The target, a DUF1353 domain-containing protein from unclassified Syntrophaceae: MPFDSYLDARQVTAKEWMLLKPLVYDAGRFGKFTVPEGFTCDFCSVPRVPFAYLVCGGIGQGAGTVHDYAYRTGKNDDGKVLTRDEADRVFYMALRDLGIEPWKAGLMHKAVRMFAGKIWDAYRRKDK

The starting design, a 77-residue minibinder: QLPYIRLNLAHPPFSQLFMRRQYEYARALADGREPITVTVRGVRIRVRAIEADDRYIYIRAVDDDGRVVAEAEVPLQ

A model of the two together, with the target as the first chain:
């Protein structure tokens, strides 16, 4: 199963939740993503996009966590370096594996494609 | 003490519903309605109180097979 664990999290601020246990997502040909215990995210992993509130309505919490982690690290569990295109595709896959309707998952994917590039670039600058 | 959630991501439609309605479930359960029954895509889910004090209630949602599909510690205000 693509998601093989609970999303187990504690609120640490009004907007941020911290994982209490690892979250593992199998993205098929893109490999596995193990988001570690202690990772903090706001479940609206694409801040400043117009559709963040649609996602934050309880839709896609696991996918948002994986996407944020993929953006921060830029790689999968095997250390394979991801392009931004690959990270955003992993997000779409995770949304669909959580049962999000194709049109909603497509809108969320389009939103990160259009608006999250500066966030990706910022994390890549911290790499070096 | 701090609010927390636990969602079984194998039940995504209920996880989405639970995140939206957990405060409504908590309020109803604190008022003595047990269990709350919700049907999502033909699967029957029962939500019940496990522990409560004057600040928080711990709720658990279980399917007909006894599998936990969601849990939360929900503030009562």

The site centers on a target strand running from Leu7 to Gln11, with Phe3, Tyr6, Trp17 and the helical residues Ile59 and Leu98 nearby. The binder pairs its first strand with that strand and sets a loop and a helix alongside. Nothing here has been measured, and every structure and effect on binding is a computed prediction.

Q: What does Leu7Ile do in the binder's first strand?

A: It scores below the starting design, our first reference. Binder Leu7 shares backbone hydrogen bonds and side-chain packing with the target's own Leu7, whereas the variant cannot be placed reliably. Branching closer to the backbone may suit this spot less well.

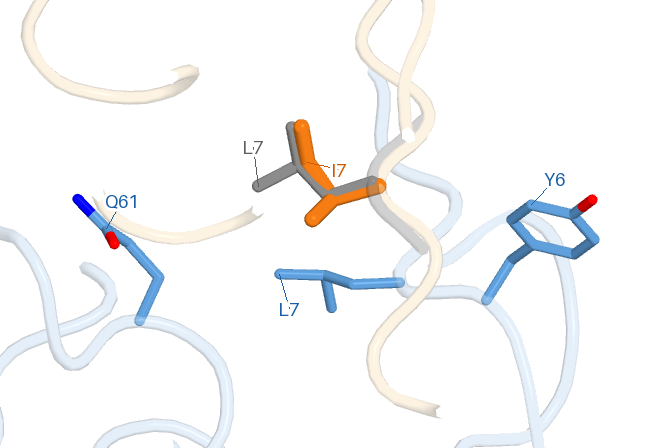
Leu7Ile beside target Tyr6, Leu7 and Gln61, with the old side chain gray, the new one orange and target residues blue. The close-ups each come from a single predicted structure, whose polar contacts are dashed; a bond that most other predictions lack is treated as absent in the text.

Q: How does Tyr4Phe/Ile5Leu/Asn8Trp/Leu9Val fare?

A: Predicted affinity falls sharply, and no clear binding arrangement emerges. The original residues rest on target Arg10, Trp17 and Phe43, Tyr6, and a hydrophobic patch of Phe3, Leu7 and Leu98. Valine may be too short for that patch, but the four swaps cannot be separated.

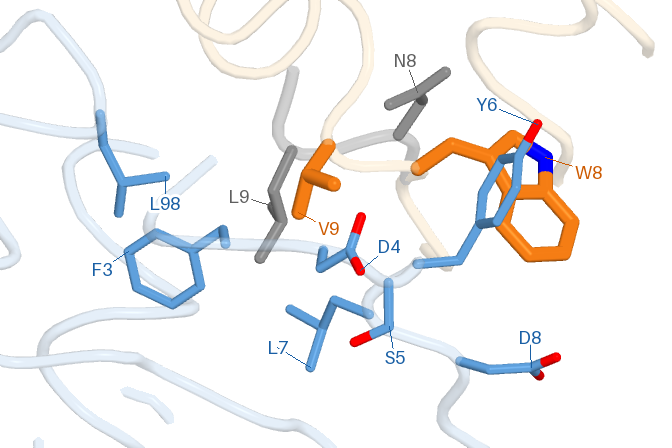
Leu9Val and Asn8Trp, overlaid on the earlier pose, near target Phe3, Tyr6 and Leu98.

Q: What about Pro13Arg, in the binder's helix?

A: Predicted binding is improved, and this variant becomes the reference. Proline makes no lasting contact, while the long, positive arginine forms a salt bridge with target Glu101, a plausible source of the gain. Binder Ile5 also picks up target Ala9, though Tyr4 leaves Arg10.

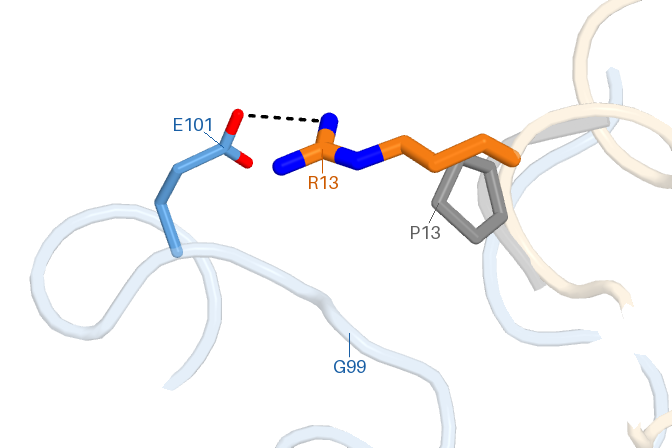
Pro13Arg with target Gly99 and Glu101.

Q: Where does Arg6Pro/Pro12Thr/Arg67Gln/Glu73Ser land?

A: Far below the reference, with its position on the target uncertain. The swaps remove the partners in two salt bridges, binder Arg6 to target Asp8 and binder Glu73 to target Arg10. Proline also lacks a backbone NH and tends to distort strands. Any of these could contribute.

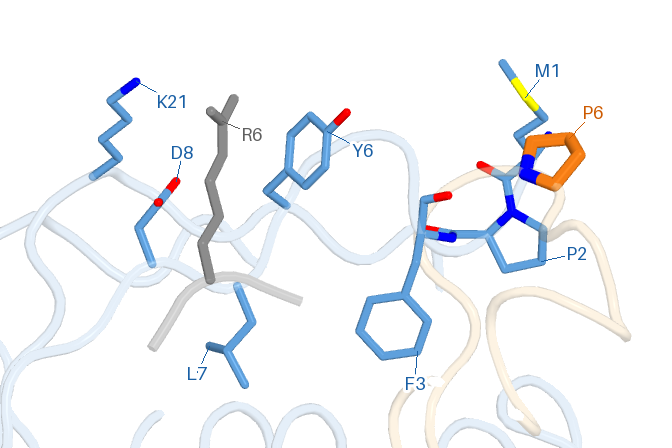
Arg6Pro, overlaid on the earlier pose, near target Tyr6, Asp8 and Lys21.

Q: And Val68Met, in a later binder loop?

A: It is predicted to bind much worse, and no dependable pose is found. Val68 hydrogen-bonds to target Tyr6 through its backbone, which methionine could also do, so the contacts leave this loss unexplained.

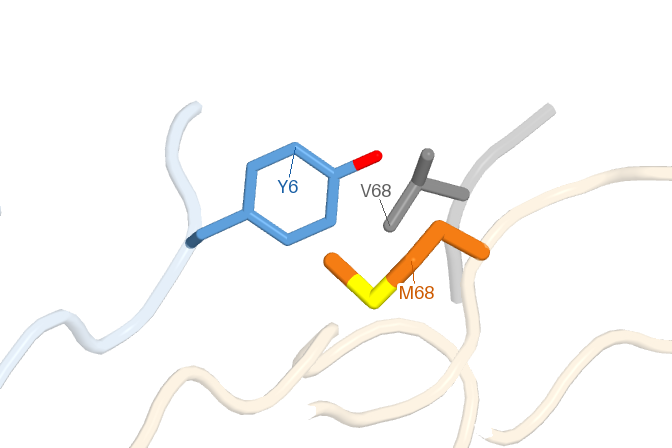
Val68Met next to target Tyr6.

Q: What follows from Ala10Asn/Pro12Gly, where the loop meets the helix?

A: Predicted affinity rises steeply, giving a new reference. Binder Ala10 has no stable contact by now, but Asn10 lies against target Met1 and Phe3 and hydrogen-bonds to the Phe3 backbone. Gly12 only grazes target Leu98, where proline sat firmly. An amide suits an exposed backbone and may be the reason, though neither swap is tried alone.

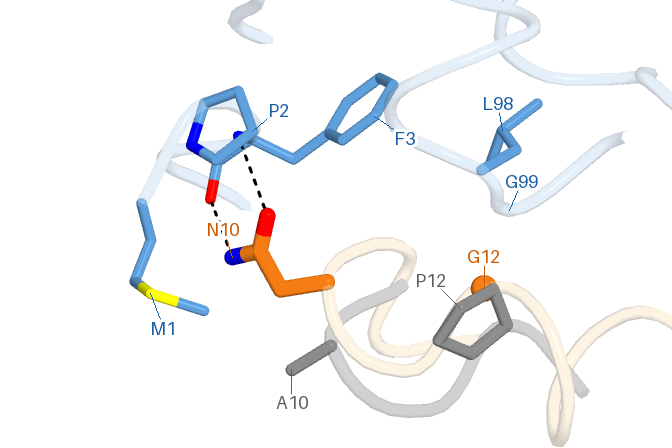
Ala10Asn and Pro12Gly with target Met1, Phe3 and Leu98.

Q: How does Leu7Glu/Arg13Leu/Val68Ile/Glu73Tyr compare?

A: Predicted binding is greatly reduced, and the complex is poorly defined. Glutamate brings charge to a position that faces the target's hydrophobic Leu7. Leucine cannot keep Arg13's salt bridge to target Glu101, nor can tyrosine keep Glu73's to target Arg10. The loss may have several causes.

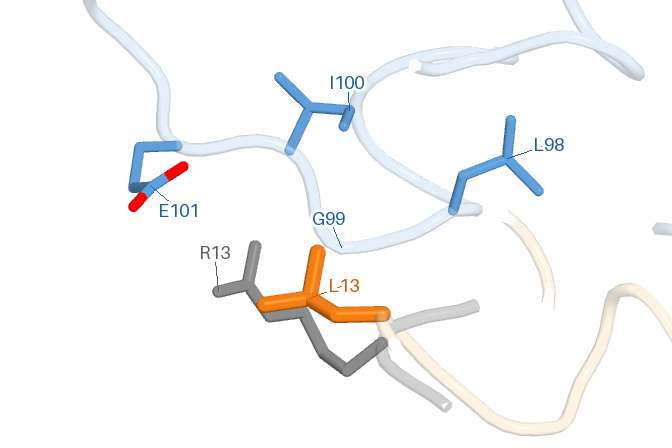
Arg13Leu near target Leu98, Gly99 and Glu101.

Q: What happens with Pro3Glu/Asn8Phe/Gln16Trp/Met19Leu?

A: The variant scores far below the reference. The binder shifts, putting its Phe8 on target Phe51 and Ala111, and its Trp16 and Leu19 on Trp103. Position 3 loses its backbone pairing with target Gln11, and Asn10 loses target Phe3. The new hydrophobic contacts apparently do not make up for the old ones.

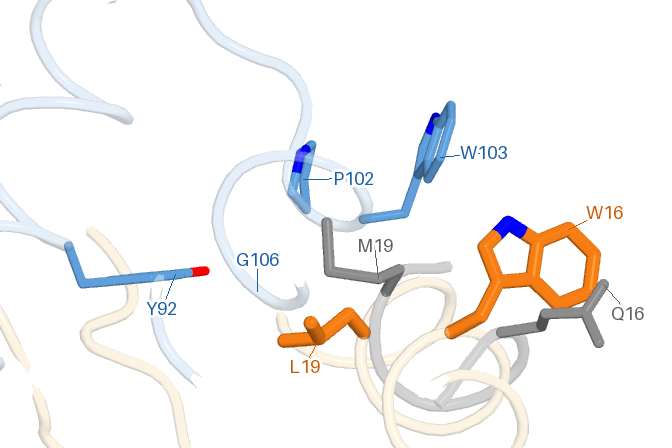
Gln16Trp and Met19Leu near target Pro102, Trp103 and Gly106, with the old binder overlaid on the new pose.

Q: What is the effect of Ile5Asn/Arg6Leu/Gln16Met/Met19Leu?

A: Predicted affinity drops a long way, with no convincing placement. Binder Ile5 covers target Ala9 and Trp17, a poor setting for polar asparagine, and leucine cannot replace Arg6's charge opposite target Asp8. Gln16's hydrogen bond to the backbone of target Leu98 also needs a polar side chain. No single swap can be blamed.

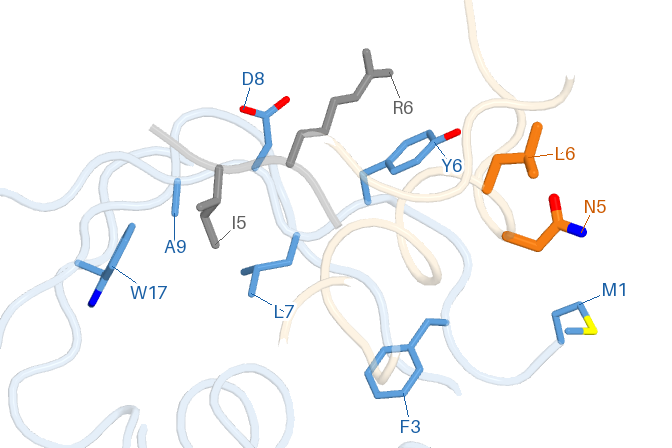
Ile5Asn and Arg6Leu, overlaid on the earlier pose, near target Asp8, Ala9 and Trp17.

Q: What does Pro3Leu do on its own?

A: It is predicted to bind far worse. Binder Pro3 pairs with target Gln11 through the backbone and packs against it, while the variant has no trustworthy pose. With these neighbors, proline's rigidity may help hold the end of the strand.

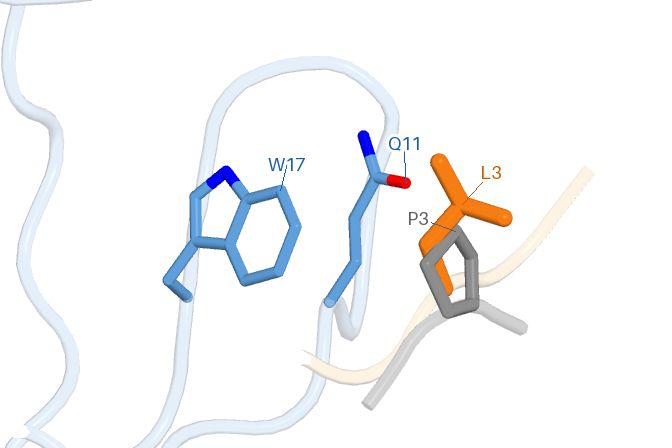
Pro3Leu beside target Gln11 and Trp17.

Q: How about Leu2Ile/Leu7Phe/Leu9Ile/Arg13Gln?

A: This variant scores far below the reference. Binder positions 7 and 9 keep their partners, but Gln13 retains none of arginine's contacts with target Leu98, Gly99 and Glu101. Ile2 loses a backbone hydrogen bond to target Arg10, and the binder's Tyr4 and Glu73 lose polar links to target Asp8 and Arg10. These scattered losses may add up.

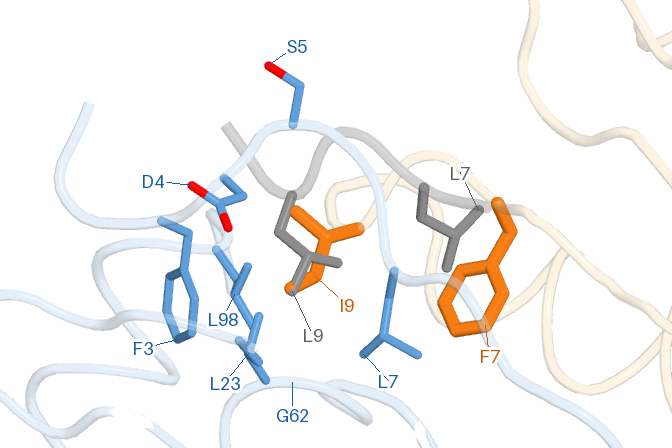
Leu9Ile and Leu7Phe near target Phe3, Leu7 and Leu98.

Q: What comes of Gln22His/Val47Ile/Ala49Pro/Tyr56Ser?

A: Predicted binding is improved, and all four swaps pass into the reference. They lie in the helix and two later strands, and none touches the target consistently before or after. Binder Met19 gains packing on target Gln61, but the contacts offer little explanation; an effect on the binder's own fold is possible.

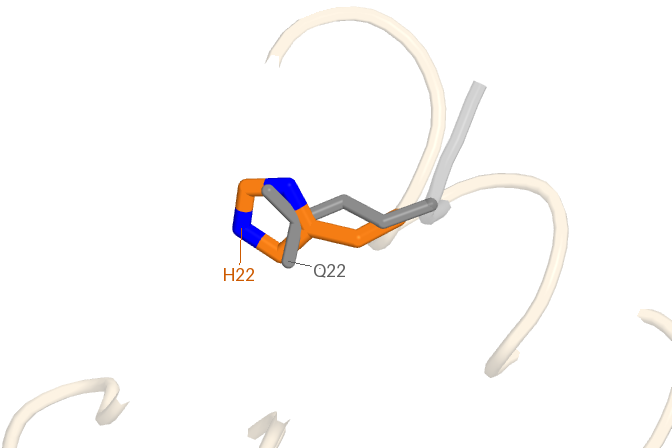
Gln22His, with no target residue close enough to draw.

Q: How does Gln1Trp/Arg6Trp/Leu7Trp/Arg13His turn out?

A: Predicted affinity falls heavily, and the binder finds no secure position. Tryptophan at 6 gives up the salt bridge with target Asp8, and two adjacent bulky rings may crowd the paired strands. The other two swaps could also play a part.

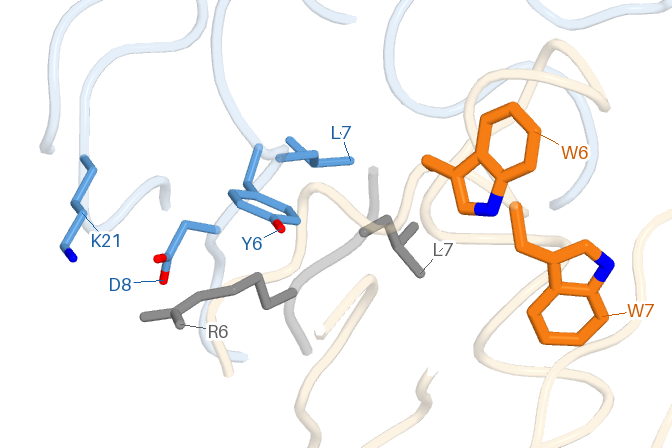
Arg6Trp and Leu7Trp, overlaid on the earlier pose, near target Tyr6, Leu7 and Asp8.

Q: What does Leu9Tyr do in the loop after the first strand?

A: It scores far below the reference. Tyrosine keeps leucine's contacts with target Phe3, Leu7 and Leu98, adds Leu23 and Gly62, and hydrogen-bonds to the Gly62 backbone. Yet binder Ile5 loses target Leu7, and Arg13 loses its backbone pairing with target Leu98. The larger ring may nudge its neighbors out of place, so more contacts need not mean a better fit.

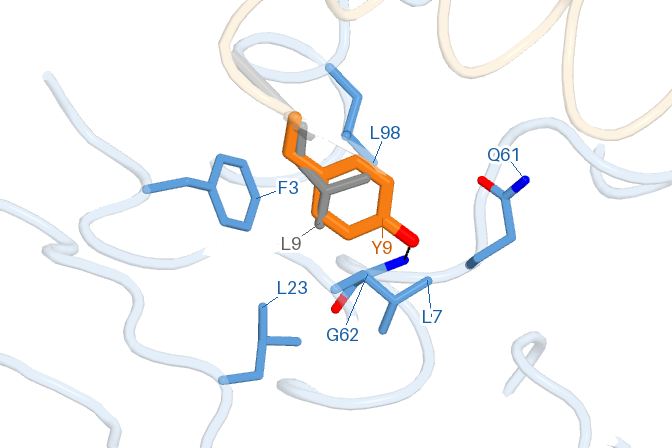
Leu9Tyr among target Phe3, Leu7, Leu23, Gly62 and Leu98.

Q: And the pair Leu7Ala/Leu9Tyr?

A: Predicted binding is again greatly reduced, this time without a reliable pose. Shrinking the nearby side chain does not rescue the tyrosine, and alanine has little to offer target Leu7.

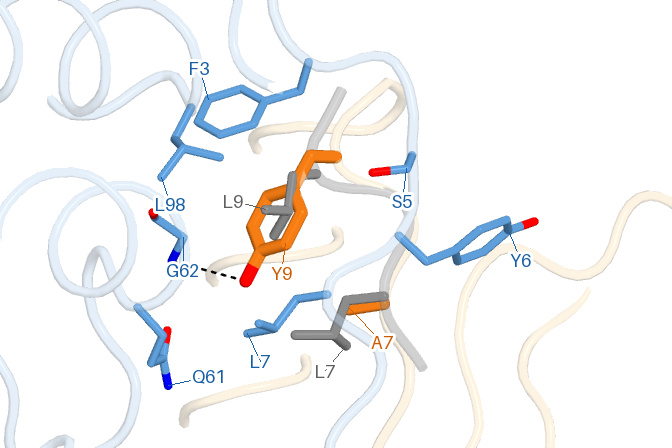
Leu9Tyr and Leu7Ala near target Phe3, Leu7 and Leu98.

Q: What results from Leu2Thr/Pro3Leu/Gly12Val/Ser15Ala?

A: The variant is predicted to bind better and becomes the reference. Binder Thr2 takes over the backbone pairing with target Gln11 and touches Trp17, Leu3 hydrogen-bonds through its backbone to target Arg10, and Gln1 reaches target Thr13. In the helix, Val12 and Ala15 add nonpolar packing on target Leu98 and Ile59, though Arg13 loses its backbone pairing with Leu98. Pro3Leu scores poorly alone, so its effect seems to depend on context, perhaps on Thr2.

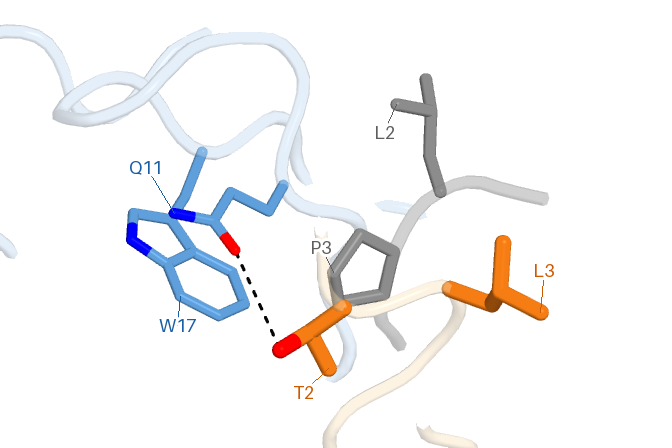
Leu2Thr and Pro3Leu near target Gln11 and Trp17, with the old binder overlaid on the new pose.

That variant is the best overall, scoring far above the start with a confidently predicted interface: QTLYIRLNLNHVRFAQLFMRRHYEYARALADGREPITVTVRGVRIRIRPIEADDRSIYIRAVDDDGRVVAEAEVPLQ

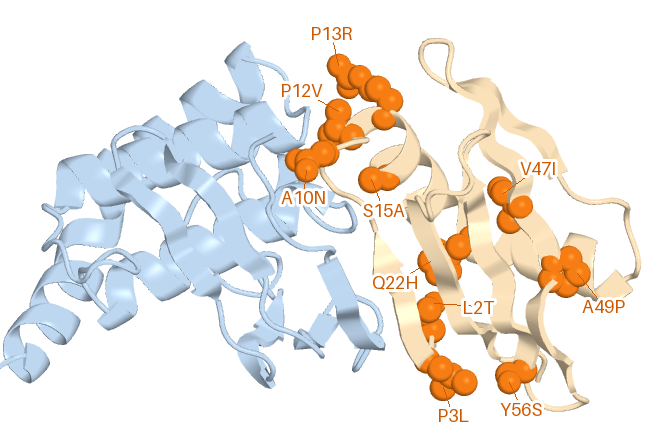
The final complex, with the target pale blue, the binder pale orange and side chains that differ from the start as orange spheres.

The predictions favor a binder strand whose positions 2, 5 and 7 pair with the backbone of target Gln11, Ala9 and Leu7. They favor isoleucine at binder position 5 against target Trp17, arginine at 6 opposite Asp8, and leucines at 7 and 9 for the patch around Phe3, Leu7 and Leu98. Amides at 10 and 16 reach the target's backbone, while compact nonpolar residues at 12 and 15 cover Leu98 and Ile59, although these preferences rest on combined swaps. Arginine at 13 helps when introduced, but its salt bridge is absent from the final model.

The predictions argue against isoleucine at 7, tyrosine at 9, methionine at 68 and replacing Pro3 with leucine alone. Less certainly, they also disfavor bulky rings in the middle of the strand and removing the charges that meet target Asp8 and Arg10.